# Refining a minibinder against a Rieske domain-containing protein

The target is a Rieske domain-containing protein from Bacteroidota: MHMGLFFNHIKRIAFFSLFILFIQGCSKEDRHPVPLVPVEFRINTEFQYIELNSIGGWVNVYGGFGGIVIYRMSVDEFTAFDRACPVHPYDQEARLVVEDPPIARCNVCESTYLLLDGSPVSGPARHPLRQYRTVYSEPYLFVTNY

The starting binder: MIRKLLKILIYLYFKKKVTKNEIKEIYKEYEKIKGKDKKKRLEFYKKILKKNKIAAKYIKKVLLQ

The predicted pose of the binder on its target:
Amino acid sequence: MHMGLFFNHIKRIAFFSLFILFIQGCSKEDRHPVPLVPVEFRINTEFQYIELNSIGGWVNVYGGFGGIVIYRMSVDEFTAFDRACPVHPYDQEARLVVEDPPIARCNVCESTYLLLDGSPVSGPARHPLRQYRTVYSEPYLFVTNY
Amino acid sequence: MIRKLLKILIYLYFKKKVTKNEIKEIYKEYEKIKGKDKKKRLEFYKKILKKNKIAAKYIKKVLLQ
Repeated sequence: MHMGLFFNHIKRIAFFSLFILFIQGCSKEDRHPVPLVPVEFRINTEFQYIELNSIGGWVNVYGGFGGIVIYRMSVDEFTAFDRACPVHPYDQEARLVVEDPPIARCNVCESTYLLLDGSPVSGPARHPLRQYRTVYSEPYLFVTNY
Repeated sequence: MIRKLLKILIYLYFKKKVTKNEIKEIYKEYEKIKGKDKKKRLEFYKKILKKNKIAAKYIKKVLLQ
């Protein structure tokens, strides 16, 4: 029995297996509990949504899976998140409310999230909010999921 | 009280005196004592003082009013 040929086959199998594991571990497949839907729009932060003129201001807009909340972090930085709660995204009664910015709260399970980055703060939440990409070119804010 | 507290924490965040994780931890501790008496608010203040003396300095008035 040629041990050299057997070892060469094992090396090739091990290399393939390692490469397959890295590919699966680096998958870009969307596993977020809130479904991905098309989002692409532009808003005027000066005239259309005056709440966004102020740092710390926020608005709810239509779009995304469960609506979108937009928050102004600084003079040139915004965040945008789907209003569907990641704990139970298909419960149409469960939407984020902003009573005390920058905290958003699910009105059903009481999970809380930070509007600075969408991360969970308290309650049953385990996933961050579904975040949309924002690009600001004063006075326009572009919100996309690409 | 919570709105004033959060406004202070956001101000300090922009000044790089508190982190996002500190904001989350302070908010979680506040949730445990909201609606409680002054003794509980003092205990909360002391916890913040151990973690971040600058944040504690700014929130003291809000908590002890």

All structures and changes in binding here are computed predictions, not laboratory measurements.

1. Is binding lost on changing the binder's lysine 20 to glutamate and glutamate 31 to phenylalanine? Yes, predicted binding declines sharply. On helix 2, Lys20 forms a salt bridge with target Asp117, and Glu31 hydrogen-bonds to target Ser122. Glutamate may repel Asp117, but the variant has no reliable pose to inspect. The starting design remains the incumbent, the best so far.

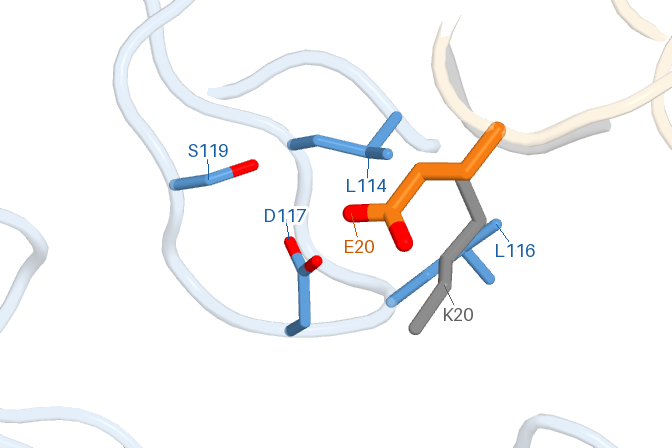
Lysine 20 (gray) to glutamate (orange), overlaid on the earlier pose, with target Leu114, Leu116 and Asp117 in blue. Each close-up shows one of several predicted models, with close polar atoms joined by dashes; a bond that most other predictions lack is treated as absent in the text.

2. Is the effect on affinity positive, negative or null when the binder changes isoleucine 2 to asparagine, arginine 3 to tyrosine and glutamate 31 to glutamine? Strongly negative, as modelled. On helix 1, Arg3 pairs with target Asp100 and hydrogen-bonds to the backbone of target Glu99. Neutral tyrosine cannot supply that salt bridge, which may contribute.

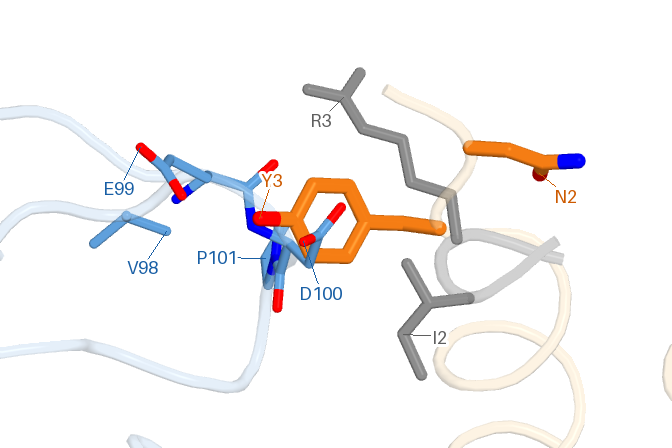
Arginine 3 to tyrosine and isoleucine 2 to asparagine, overlaid near target Glu99 and Asp100.

3. Is binding gained or reduced with arginine 3 to lysine and glutamate 31 to phenylalanine? Greatly reduced, in the prediction. Lysine keeps the charge but may not reach both target Glu99 and Asp100, while phenylalanine cannot hydrogen-bond to target Ser122. Either substitution could be responsible.

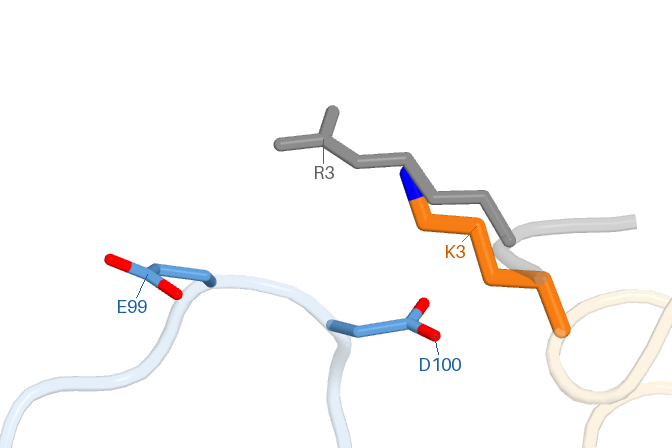
Arginine 3 to lysine, with target Glu99 and Asp100.

4. Could leucine 6 to phenylalanine, lysine 24 to leucine and tyrosine 27 to phenylalanine boost binding? No, it is expected to fall steeply. Binder Leu6 and Tyr27 both rest against target Ile103, and binder Lys24 hydrogen-bonds to target Ser119. Crowding at position 6 and loss of that bond are plausible costs.

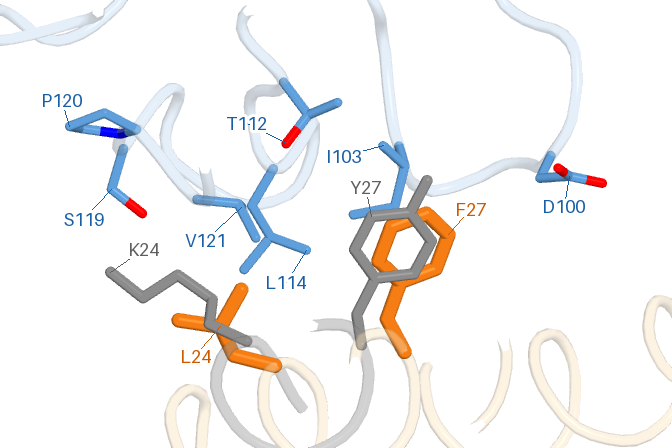
Lysine 24 to leucine and tyrosine 27 to phenylalanine, with target Ile103, Thr112 and Ser119.

5. At your best estimate, do lysine 28 to arginine and glutamate 31 to leucine strengthen, weaken or preserve binding? They strengthen it, by the computed estimate. On helix 2, Arg28 keeps lysine's contact with target Val121 and adds a hydrogen bond to its backbone. That may outweigh the bond lost with target Ser122, which Leu31 only grazes. Both substitutions carry forward.

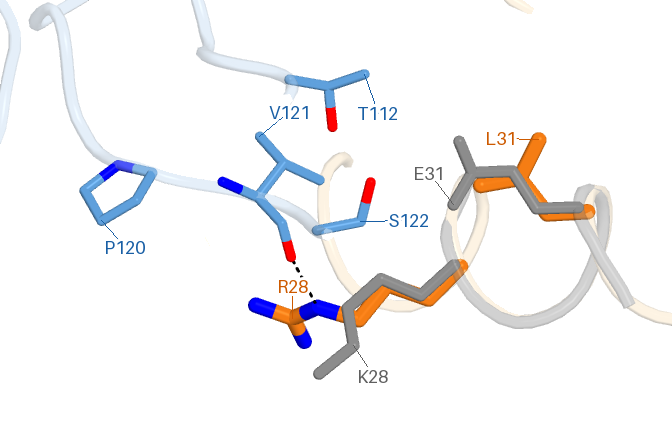
Lysine 28 to arginine and glutamate 31 to leucine, with target Val121 and Ser122.

6. Would tyrosine 13 to lysine, lysine 24 to arginine and arginine 28 to serine tighten or loosen the binder's grip? Loosen it greatly, as predicted. The incumbent's Tyr13, on helix 1, lies against target Leu116. Lysine may cover that nonpolar surface poorly, and serine is probably too short to reach target Val121.

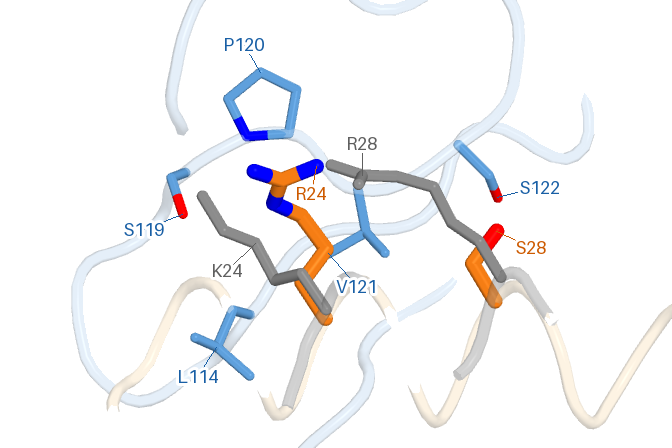
Lysine 24 to arginine and arginine 28 to serine, overlaid near target Ser119 and Val121.

7. Is binding lost with leucine 6 to valine and lysine 24 to methionine? Yes, modelled binding drops steeply, and no dependable pose emerges. Methionine might mimic the way binder Lys24 lies along target Leu114 and Val121, but it has no amine for target Ser119. Valine also shortens the reach of position 6.

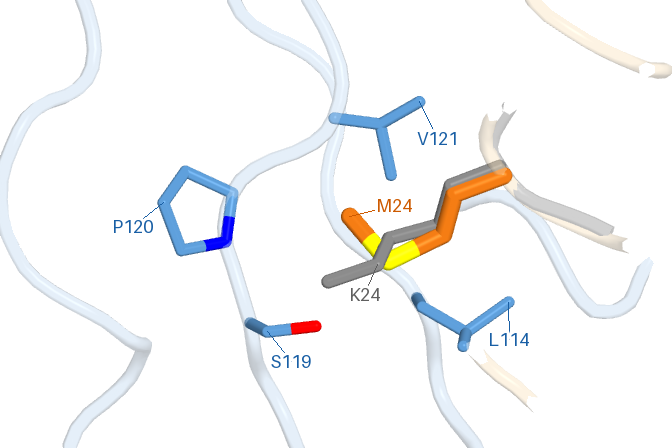
Lysine 24 to methionine, overlaid near target Leu114, Ser119 and Val121.

8. Is the effect of leucine 6 to serine, tyrosine 13 to glutamate and tyrosine 27 to glutamate positive, negative or null? Very negative for predicted affinity. Between them, the original side chains cover target Pro102, Ile103 and Leu116. Small polar or charged replacements probably suit these greasy residues badly.

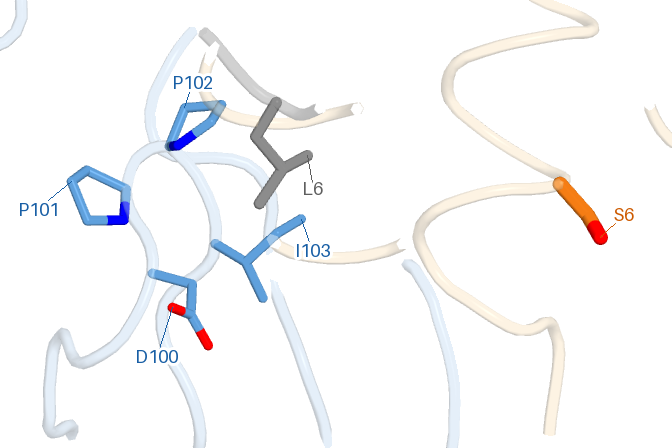
Leucine 6 to serine, overlaid near target Asp100, Pro102 and Ile103.

9. Is binding gained or reduced with leucine 6 to glutamate, isoleucine 23 to histidine and leucine 31 to serine? Much reduced, as computed. Binder Ile23 and Leu31 only brush the target, so suspicion falls on position 6, where glutamate would bring a like charge beside target Asp100.

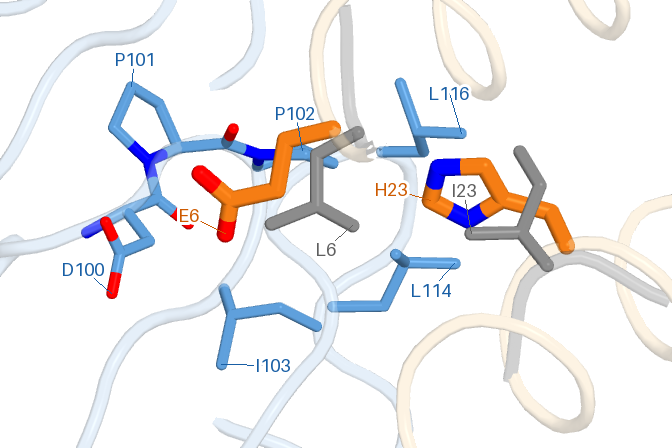
Leucine 6 to glutamate and isoleucine 23 to histidine, overlaid near target Asp100, Ile103 and Leu114.

10. Could arginine 3 to tryptophan and lysine 24 to valine boost binding? No, a large loss is predicted. Both substitutions trade a long, positive side chain for a hydrophobic one, presumably giving up the salt bridge to target Asp100 and the hydrogen bond to target Ser119.

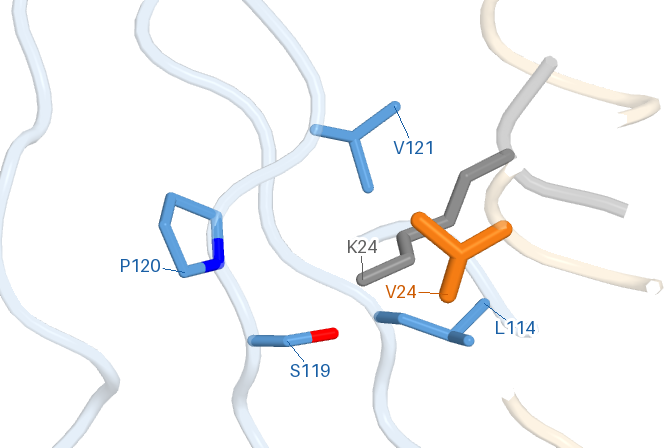
Lysine 24 to valine, with target Leu114, Ser119 and Val121.

11. What is your estimate for isoleucine 2 to valine, isoleucine 10 to methionine and isoleucine 23 to glutamate: stronger, weaker or preserved binding? Far weaker, by prediction. Binder Ile10 sits against target Pro102 and Leu116, while binder Ile23 skims target Leu114 and Leu116. A charge beside those leucines may be costly, though the variant's placement is uncertain.

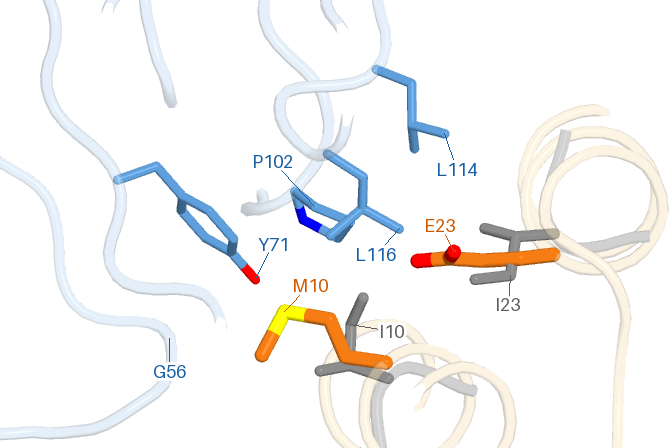
Isoleucine 10 to methionine and isoleucine 23 to glutamate, overlaid near target Pro102, Leu114 and Leu116.

12. Would isoleucine 10 to histidine, phenylalanine 14 to arginine and leucine 31 to glutamate tighten or loosen the grip? Tighten it, as modelled. On helix 1, position 10 shifts from target Pro102 and Leu116 to Tyr71 and Met73, hydrogen-bonding to the tyrosine and to the methionine's backbone. Binder Arg14 meets target Ile55 in place of Met73 and Ser74, and binder Glu31 makes no lasting contact. Histidine's ability to both pack and bond may explain the gain, though it is not tested alone. All three join the incumbent.

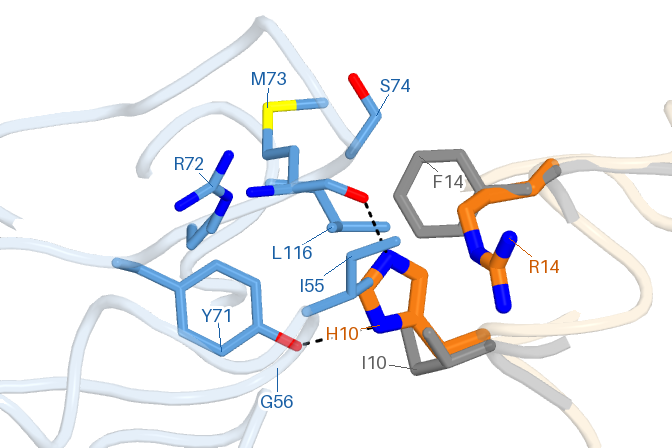
Isoleucine 10 to histidine and phenylalanine 14 to arginine, with target Ile55, Tyr71 and Met73.

13. Is binding lost with arginine 3 to tyrosine and tyrosine 13 to serine? Yes, predicted binding falls heavily. The binder gives up both the charge facing target Asp100 and the ring covering target Leu116, and either could matter.

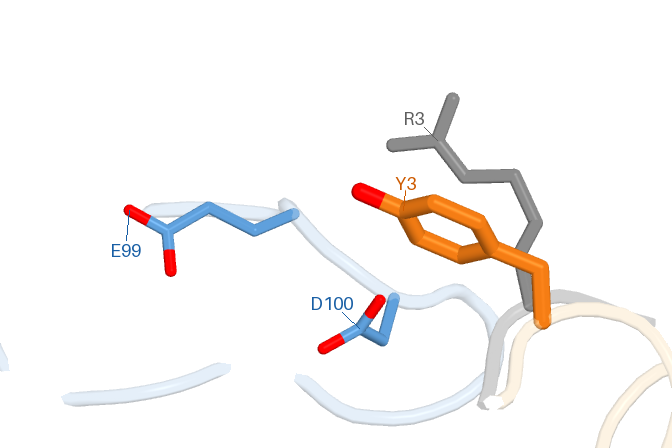
Arginine 3 to tyrosine, with target Glu99 and Asp100.

14. Is the effect of tyrosine 13 to glutamine, arginine 14 to tryptophan and arginine 28 to histidine positive, negative or null? Strongly negative for computed affinity. The replaced residues touch target Leu116, Ile55 and Val121, respectively. Histidine may fall short of the Val121 backbone, but without a trustworthy pose the cause stays open.

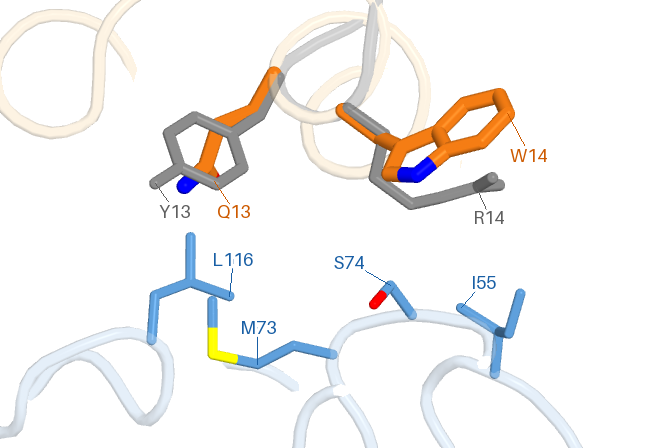
Tyrosine 13 to glutamine and arginine 14 to tryptophan, overlaid near target Ile55 and Leu116.

15. Is binding gained or reduced with isoleucine 2 to valine, arginine 3 to leucine and lysine 24 to methionine? Severely reduced, in the prediction. Binder Ile2 hardly reaches the target, so the likelier cause is losing the polar links to target Glu99, Asp100 and Ser119, much as in step 10.

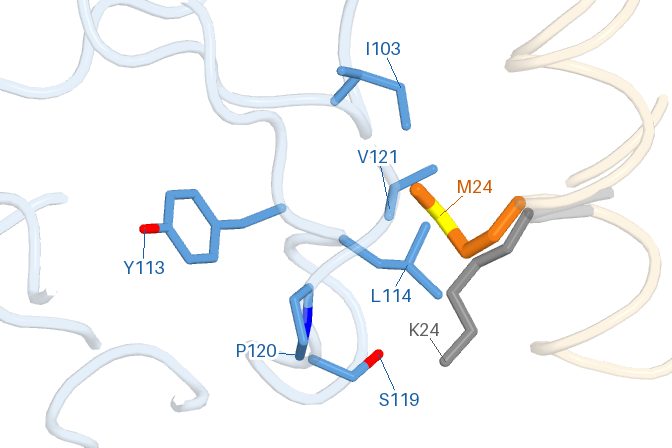
Lysine 24 to methionine, overlaid near target Leu114, Ser119 and Val121.

16. Could lysine 20 to alanine, phenylalanine 44 to leucine and lysine 53 to proline boost binding? Yes, a boost is predicted, and all three carry forward. Binder Ala20 loses the salt bridge and only grazes target Leu114 and Asp117, while binder Tyr27 leaves target Thr112. Positions 44 and 53, in helices 3 and 4, have no persistent target contact before or after. The contacts do not explain this gain.

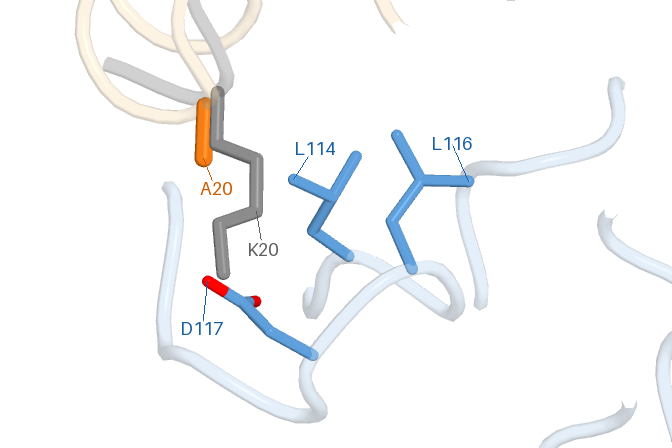
Lysine 20 to alanine, with target Leu114, Leu116 and Asp117.

17. At your best estimate, do tyrosine 13 to tryptophan and lysine 24 to alanine strengthen, weaken or preserve binding? They weaken it, by the computed estimate. Binder Trp13 keeps target Leu116 and adds Met73, but binder Ala24 retains only target Val121. Losing target Leu114 and the Ser119 hydrogen bond probably outweighs the added contact.

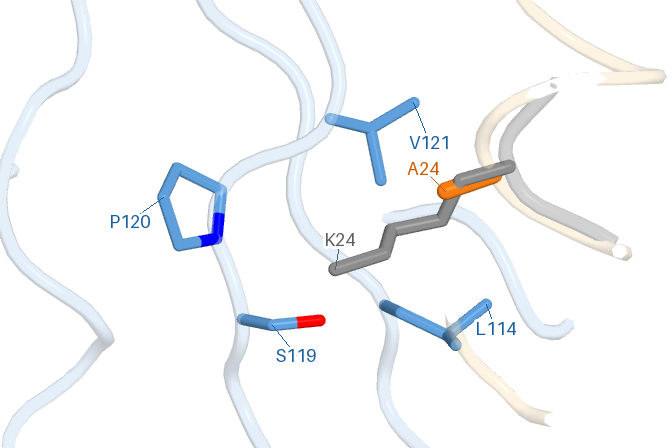
Lysine 24 to alanine, with target Leu114, Ser119 and Val121.

The best design overall is the incumbent from step 16, predicted to bind far better than the start: MIRKLLKILHYLYRKKKVTANEIKEIYREYEKIKGKDKKKRLELYKKILKKNPIAAKYIKKVLLQ

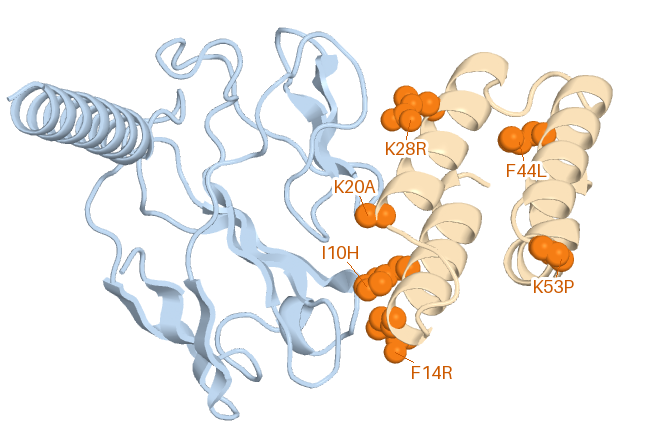
The final complex, with the target pale blue, the binder pale orange and side chains that differ from the start as orange spheres.

The predictions favor two helices that combine nonpolar packing with specific polar links, although no substitution is tested alone. On helix 1, they favor arginine at 3 for target Glu99 and Asp100, leucine at 6 for Pro102 and Ile103, histidine at 10 for Tyr71 and Met73, tyrosine at 13 for Leu116, and arginine at 14 for Ile55 and Ser74. On helix 2, they favor lysine at 24 for target Leu114, Ser119 and Val121, tyrosine at 27 for Ile103 and Val121, and arginine at 28 for the Val121 backbone.

The binder's salt bridge at position 20 and hydrogen bond at 31 appear dispensable. The predictions argue against replacing binder Arg3 or Lys24, even with another positive residue, against resizing Leu6, and against putting charged or small polar side chains at 6, 13, 23 or 27.